The target is a superoxide dismutase family protein from Intestinibacter sp., possibly a single domain of it.

Target sequence: MDNNSCPKYNINEIFANYNPQRPTAFARMRGGQLAPCVEGNVFFYQLNGGVYVRAYITGIPETNINGEVTRFHGFHIHENGDCSVGVATNPFPNTGEHYNPSDSQHPFHAGDLPPILASDGVGILSFYTSYFTVADIINKSIVLHDKYDDFSTQPSGNSGYKIACGKIIPYNY

Starting minibinder sequence: MFSNIEKLIILIMKRMYGKQSENIRELFSEYMSDEDIRDTLKKNSDKVKELKEKQGIDLEELLR

The two are predicted to dock like this:
């Protein structure tokens, strides 16, 4: 591979304003009836040209609703920030569809995030994205799903039931 | 030990998000050998073809 043809990135410029103690926004994740022990936080940092996301989620069940061992969980931003819990057969009914301002297909909605890998009930994920600003996603919801995201089935990657939700709000400091 | 579908999910994540995330890029680095990648792609060949044809996600690029 010719390294001289590779794109050059300046990480210092991208992360110039990064301060881990001062998120721009966050979502408090809480489990619904299918996974009541799920809790955690997702922090959003507005950077130059993109958003840095840090997710810390615990209490994730080892098996999905069907009793299958499930370590990867679909993880998506939804249009509506209404995390009303609902019932086990229709959890978090008011979150709406995946956040999709570009009218793309799954897995290329702006709200389609890397899935959470759970290990002993703990899921930790960080990534950078330019597909939205923090302002774009305020008052939307972030949702953790029961199954893995298959990266092809419309509209949600066949990720199954919603098991946790958090409304994205400005971080007060 | 990860199942065959879980290994495929790891490769998809590395292909799609590896430049955006250090912890995804480093996710289970022992599964990054060309041999491991080829074995996983062979065992999931129908899904690999679907991802390329329908989504434009070409996992064989991990072998470059």
């Amino acid at each position: 591979m010719d390294n001289n043809s590779c794109p050059k990135y300046n990480i210092n410029e991208i992360f110039a304003n990064y301060n881990p103690q001062r998120p721009t926004a966050f979502a408090r994740m809480r489990g619904g009836q299918l996974a009541p022990c799920v809790e955690g936080n997702v922090f959003f940092y507005q950077l130059n040209g993109g958003v840095y996301v840090r997710a810390y989620i615990t209490g994730i069940p080892e098996t999905n609703i069907n009793g299958e061992v499930t370590r990867f969980h679909g993880f998506h931003i939804h249009e509506n920030g209404d995390c009303s819990v609902g019932v086990a057969t229709n959890p978090f009914p008011n979150t709406g569809e995946h956040y999709n301002p570009s009218d793309s297909q799954h897995p290329f909605h702006a709200g389609d995030l890397p899935p959470i890998l759970a290990s002993d009930g703990v899921g930790i994920l960080s990534f950078y994205t330019s597909y939205f600003t923090v302002a774009d996603i305020i008052n939307k919801s972030i949702v953790l799903h029961d199954k893995y995201d298959d990266f092809s089935t419309q509209p949600s990657g066949n990720s199954g039931y919603k098991i946790a939700c958090g409304k994205i709000i400005p971080y007060n400091y | 030990m990860f199942s065959n579908i879980e290994k495929l999910i790891i490769l998809i994540m590395k292909r799609m998000y590896g430049k955006q995330s250090e912890n995804i890029r480093e996710l289970f680095s022992e599964y990054m050998s060309d041999e491991d990648i080829r074995d996983t792609l062979k065992k999931n060949s129908d899904k690999v073809k679907e991802l390329k044809e329908k989504q434009g996600i070409d996992l064989e690029e991990l072998l470059r």

All structures and binding effects described here are computed predictions, not experimental measurements.

## Variant 1: E6F and M13L

For E6F with M13L, the predicted binding verdict is strongly unfavorable, and no reliable complex emerges. In the binder's first helix, E6 forms a salt bridge with target R71 and rests against F72, while M13 touches target F72 and P115. Phenylalanine cannot pair with arginine, and leucine is shorter and branched, so either substitution could be responsible. The starting design remains the parent sequence, the best so far.

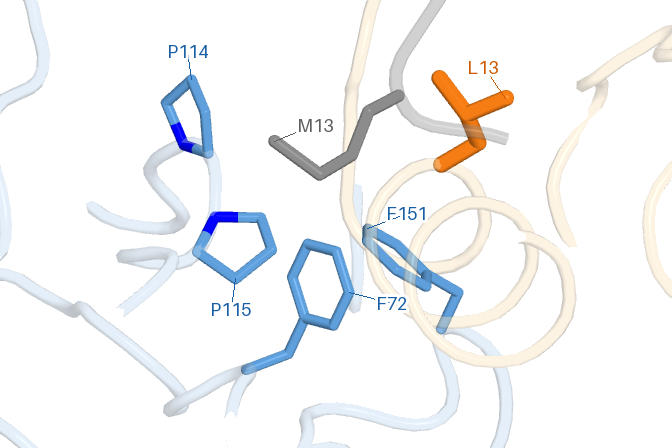
M13L is overlaid on the parent's pose near F72, P114, P115 and F151, with the old side chain gray, the new one orange and target residues blue. Each close-up shows one of several predicted models, with close polar atoms joined by dashes; a bond that most other predictions lack is treated as absent in the text.

## Variant 2: S3T

For the S3T variant, predicted affinity relative to the parent sequence rises. S3, in the binder's N-terminal loop, has no consistent target contact, and threonine only grazes target R71. So faint a contact does little to explain the gain. T3 is carried forward.

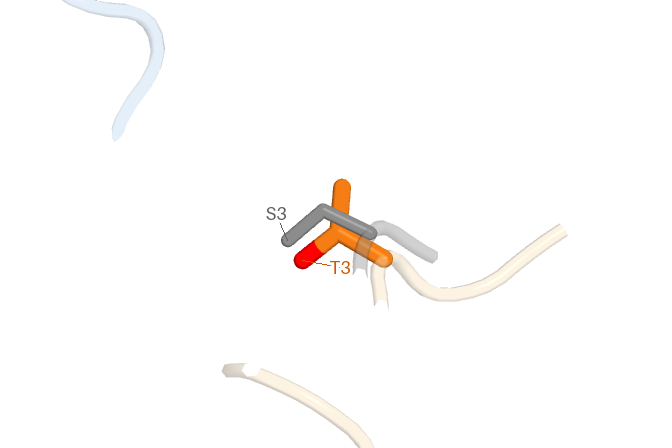
S3T is shown with no target residue close enough to draw.

## Variant 3: N23Q

With N23Q, the modelled strength of binding grows. N23, in the binder's second helix, hydrogen bonds to the backbone of S126 in a target strand. Glutamine keeps that bond and adds one to the backbone of I124, probably because its extra methylene lets the amide reach farther. Q23 joins the parent sequence.

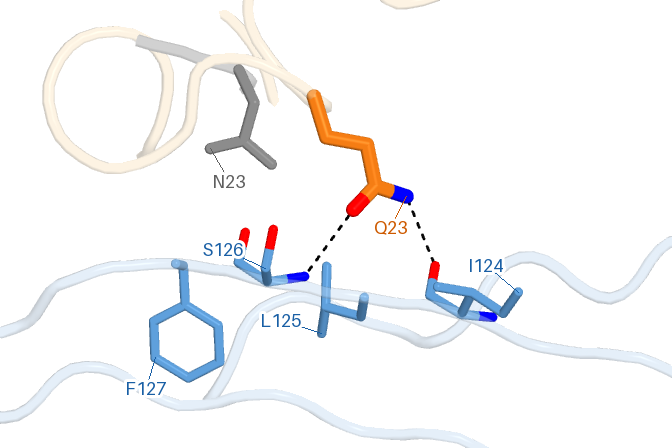
N23Q is shown beside target I124, L125, S126 and F127.

## Variant 4: F2E

F2E is expected to leave the binder far less able to bind, with no dependable placement on the target. The binder's F2 lies against target F72. A carboxylate is probably a poor partner for that nonpolar ring, even with R71 nearby. F2 stays.

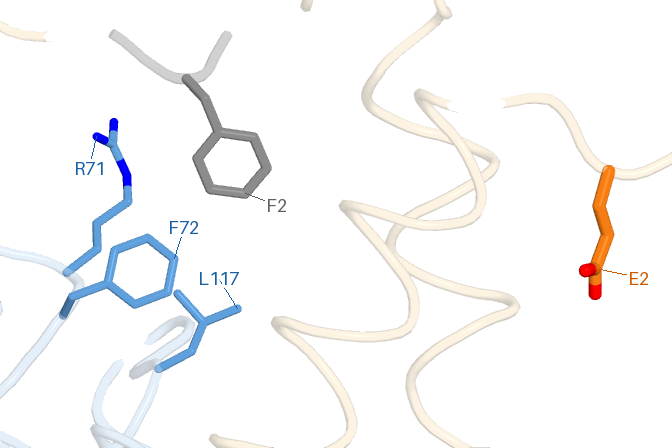
F2E is overlaid on the parent's pose near target R71, F72 and L117.

## Variant 5: F2L and E30K

With F2L and E30K in place, predicted binding rises. Leucine gives up the contact with target F72, and position 30, in the second helix, has no lasting target contact with either charge. Elsewhere, binder Q23 gains a hydrogen bond to target S126, and binder L27 meets target L117. These indirect gains may explain the result, but neither substitution can be credited alone. Both are kept.

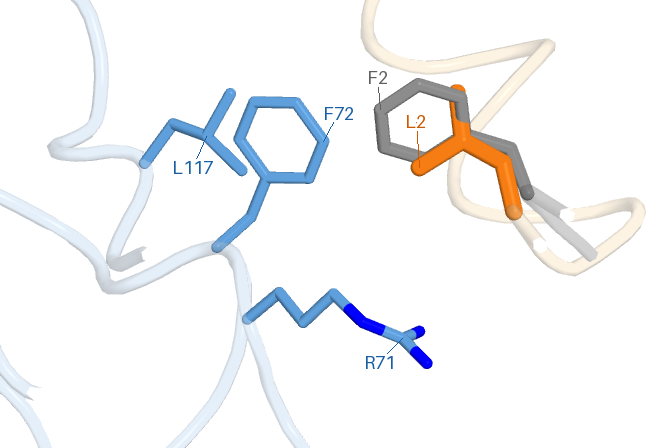
F2L is shown near target R71, F72 and L117.

## Variant 6: L51T and Q55P

L51T with Q55P seems, in the prediction, to diminish affinity sharply, leaving the binding mode uncertain. In the binder's third helix, L51 contacts target F151, and Q55 lies against target P107 and S152. Threonine offers less nonpolar surface and proline tends to break helices, so either could be at fault. Neither is kept.

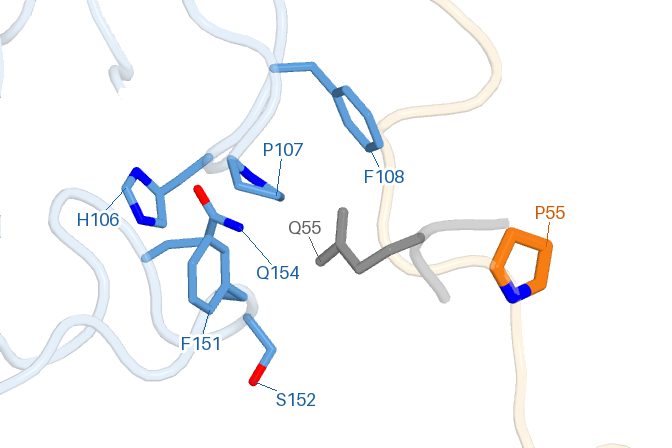
Q55P is overlaid on the parent's pose near target H106, P107, F108, F151, S152 and Q154.

## Variant 7: L2F and Y31N

For L2F with Y31N, the computed verdict on binding is favorable. The restored phenylalanine reaches target F72 and L117, which leucine does not, and binder M1 gains a backbone hydrogen bond to target R71. Neither tyrosine nor asparagine at position 31 engages the target steadily. Renewed nonpolar packing is a plausible cause, though Y31N may contribute. The parent sequence takes both substitutions and retains K30.

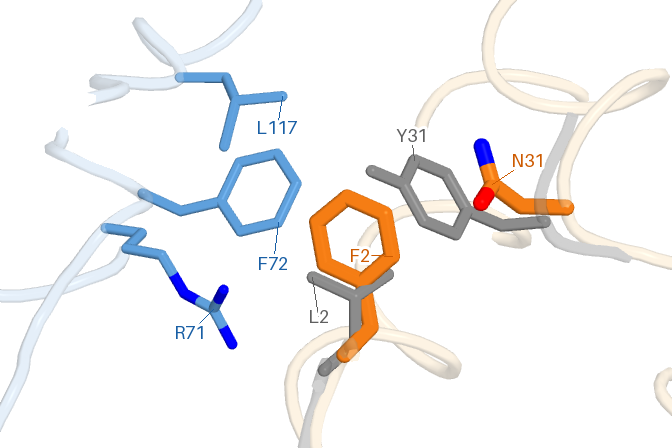
L2F and Y31N are shown with target R71, F72 and L117.

## Variant 8: Q20E

For the Q20E variant, predicted affinity falls far below that of the parent sequence. Q20, in the binder's first helix, lies against target Y128 and shares a backbone-to-backbone hydrogen bond with it. E20 holds neither contact, and binder Q23 loses a bond to target S126. Glutamate has the same backbone and nearly the same shape, so its charge is the likely problem. Q20 stays.

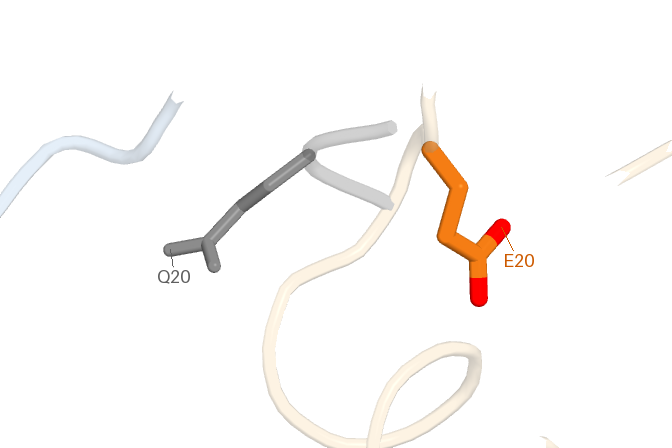
Q20E is shown with the parent laid onto the variant's pose and no target residue close enough to draw.

## Variant 9: Q23W

With Q23W, the modelled strength of binding shrinks drastically, and no credible complex forms. Binder Q23 hydrogen bonds to target I124 and S126 and rests against L125. The bulky indole probably cannot reproduce the bonds that a slender amide makes along this strand. Q23 is retained.

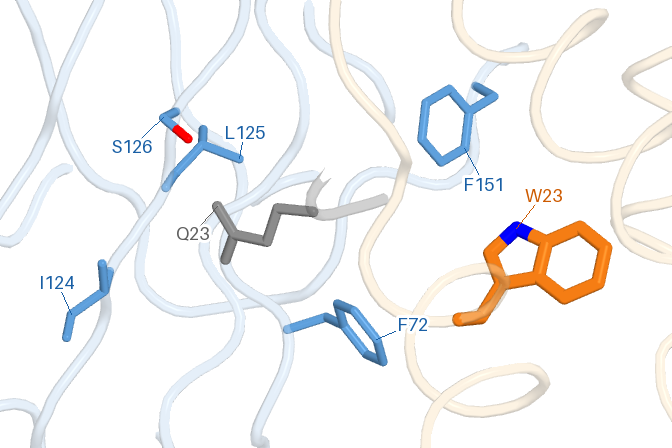
Q23W is overlaid on the parent's pose near target F72, I124, L125, S126 and F151.

## Variant 10: F2K

F2K is predicted to leave the binder much less able to bind, with its position on the target unresolved. Lysine replaces the ring that touches target F72 and L117 and brings positive charge near R71. Both glutamate and lysine fare badly here, while leucine is tolerated, suggesting that nonpolar character matters. F2 remains.

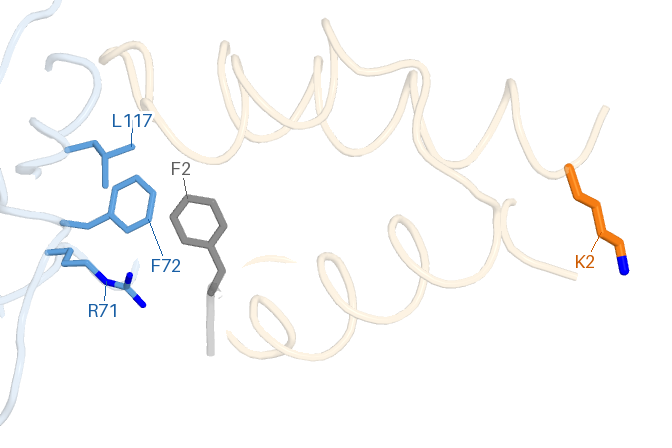
F2K is overlaid on the parent's pose near target R71, F72 and L117.

## Variant 11: I5L and E6D

With I5L and E6D in place, computed binding falls steeply, and no trustworthy pose is found. Binder I5 contacts target Y148, and E6 pairs with target R71. Both substitutions are conservative, but leucine branches differently and aspartate has a shorter reach. At least one of these positions appears sensitive to shape or length. Both substitutions are discarded.

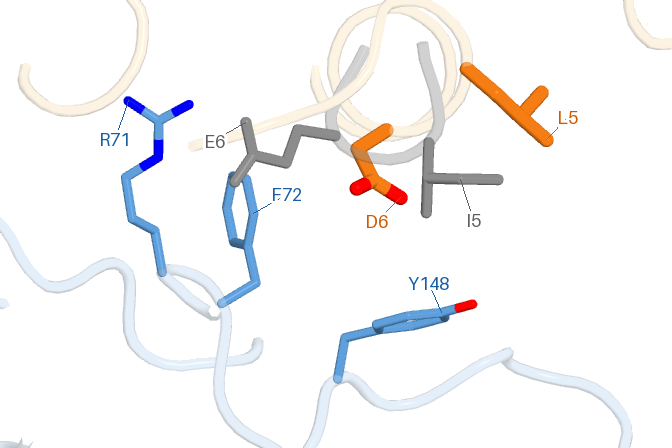
I5L and E6D are overlaid on the parent's pose near target R71, F72 and Y148.

## Variant 12: E6Y and K47I

E6Y with K47I is modelled to diminish affinity greatly, giving no convincing complex. Tyrosine cannot form the salt bridge to target R71. Isoleucine lacks the amine with which K47, in the binder's third helix, can hydrogen bond to target S152 and the backbone of D150. Every replacement of E6 so far fares badly, but each accompanies another substitution, so its role is not isolated. The parent sequence stands.

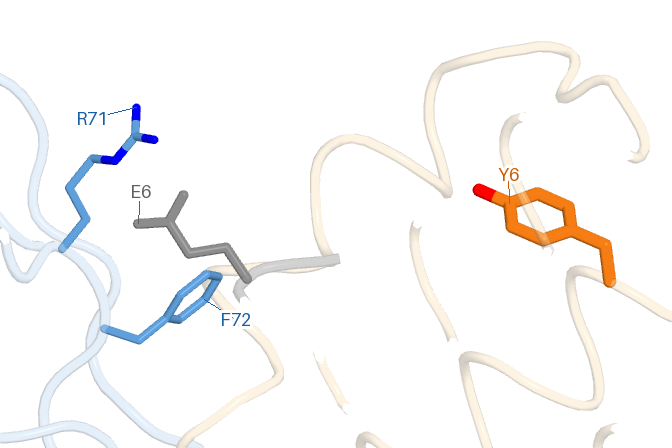
E6Y is overlaid on the parent's pose near target R71 and F72.

## Variant 13: F2G and E50D

For F2G with E50D, the predicted binding verdict is very unfavorable, and the pose is uncertain. Glycine removes the side chain that meets target F72 and L117. Aspartate shortens the one with which E50, in the binder's third helix, hydrogen bonds to target S152. Either change could account for the result, and neither is adopted.

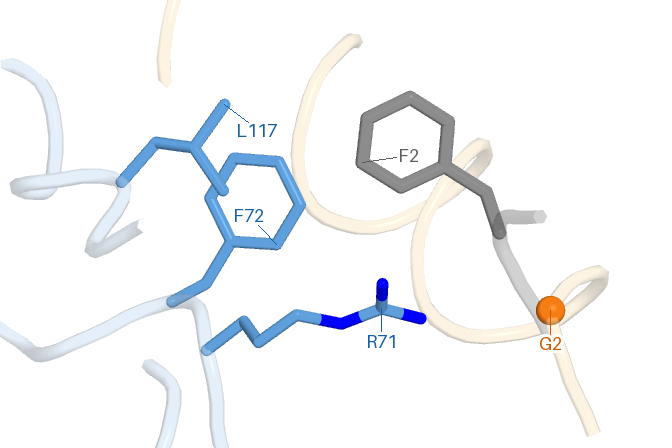
F2G is overlaid on the parent's pose near target R71, F72 and L117.

## Variant 14: M13W

For the M13W variant, predicted affinity relative to the parent sequence falls. Tryptophan keeps methionine's contacts with target F72 and P115, adds P114 and L117, and hydrogen bonds to the P115 backbone. Binder Y17 also gains target F151. However, binder F2, Q23 and L27 lose contacts with target F72, S126 and L117, respectively. The large ring seems to gain its own contacts by displacing others. M13 stays.

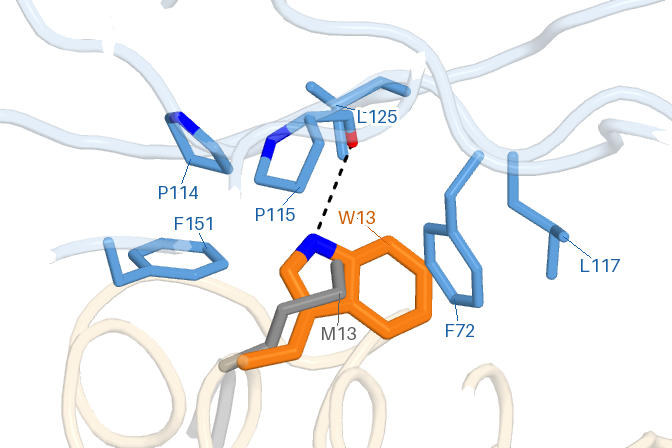
M13W is shown among target F72, P114, P115, L117, L125 and F151.

## Variant 15: T3Q and Q23T

With T3Q and Q23T, the expected strength of binding shrinks severely, and no reliable pose remains. Binder T3 only brushes target R71, whereas Q23 bonds to target I124 and S126. Threonine is probably too short to span those residues, although T3Q may share the blame. Neither is carried forward.

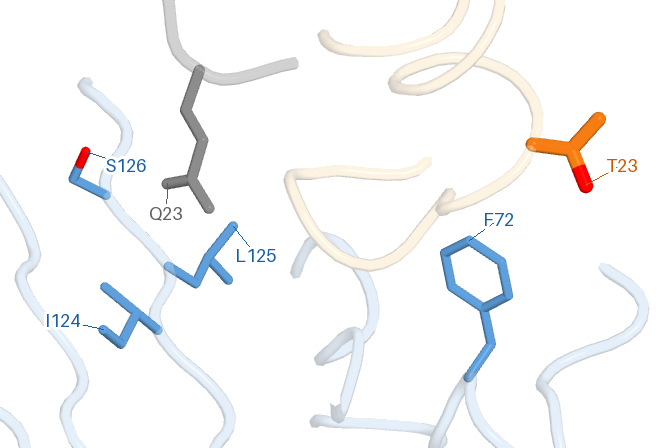
Q23T is overlaid on the parent's pose near target F72, I124, L125 and S126.

## Variant 16: Y17L

Y17L is predicted to leave the binder far less able to bind. Leucine, in the first helix, still touches target P114 as tyrosine does, but binder Q23 loses a hydrogen bond to target S126. These contacts do not fully explain so large a drop, though a flat ring may suit the proline better. Y17 is kept.

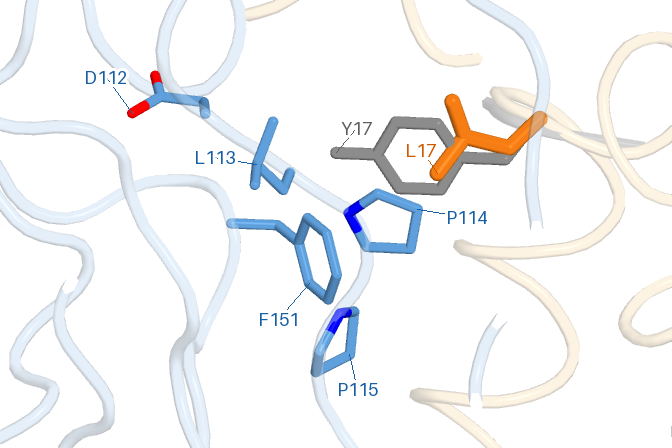
Y17L is shown near target D112, L113, P114, P115 and F151.

## The resulting design

The best design is variant 7, which carries S3T, N23Q, E30K and Y31N. It is predicted to bind far better than the starting design, with a confidently modelled interface.

Final sequence: MFTNIEKLIILIMKRMYGKQSEQIRELFSKNMSDEDIRDTLKKNSDKVKELKEKQGIDLEELLR

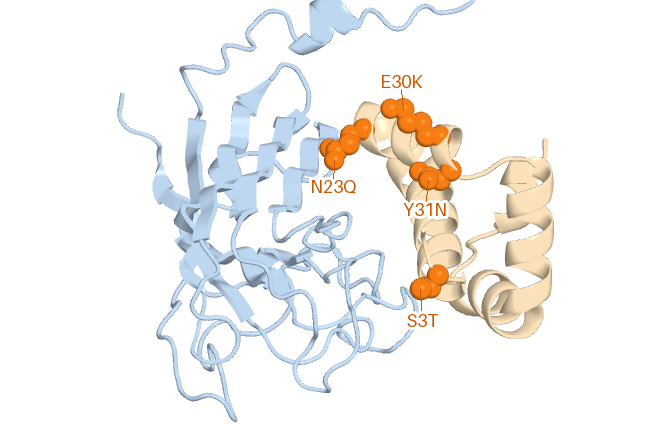
The final complex shows the target in pale blue and the binder in pale orange, with side chains that differ from the start as orange spheres.

## What the target asks of a binder

The predictions favor nonpolar side chains against the target's loops. Binder F2, I9, I10, M13 and L27 gather around target F72, while I5 meets Y148, and I12, M16 and L51 meet F151. Position 2 does best with phenylalanine, position 13 prefers methionine to tryptophan, and position 17 prefers tyrosine to leucine against target P114.

Along the target strand from I124 to Y128, the predictions favor glutamine at binder positions 20 and 23. They also support keeping binder E6 opposite target R71, and K47, E50 and Q55 near target S152, although these were changed only in paired substitutions.

The modelled results argue against charge at position 2, an acid at 20, tryptophan at 13 or 23, and probably a shortened polar side chain where a hydrogen bond or salt bridge depends on reach.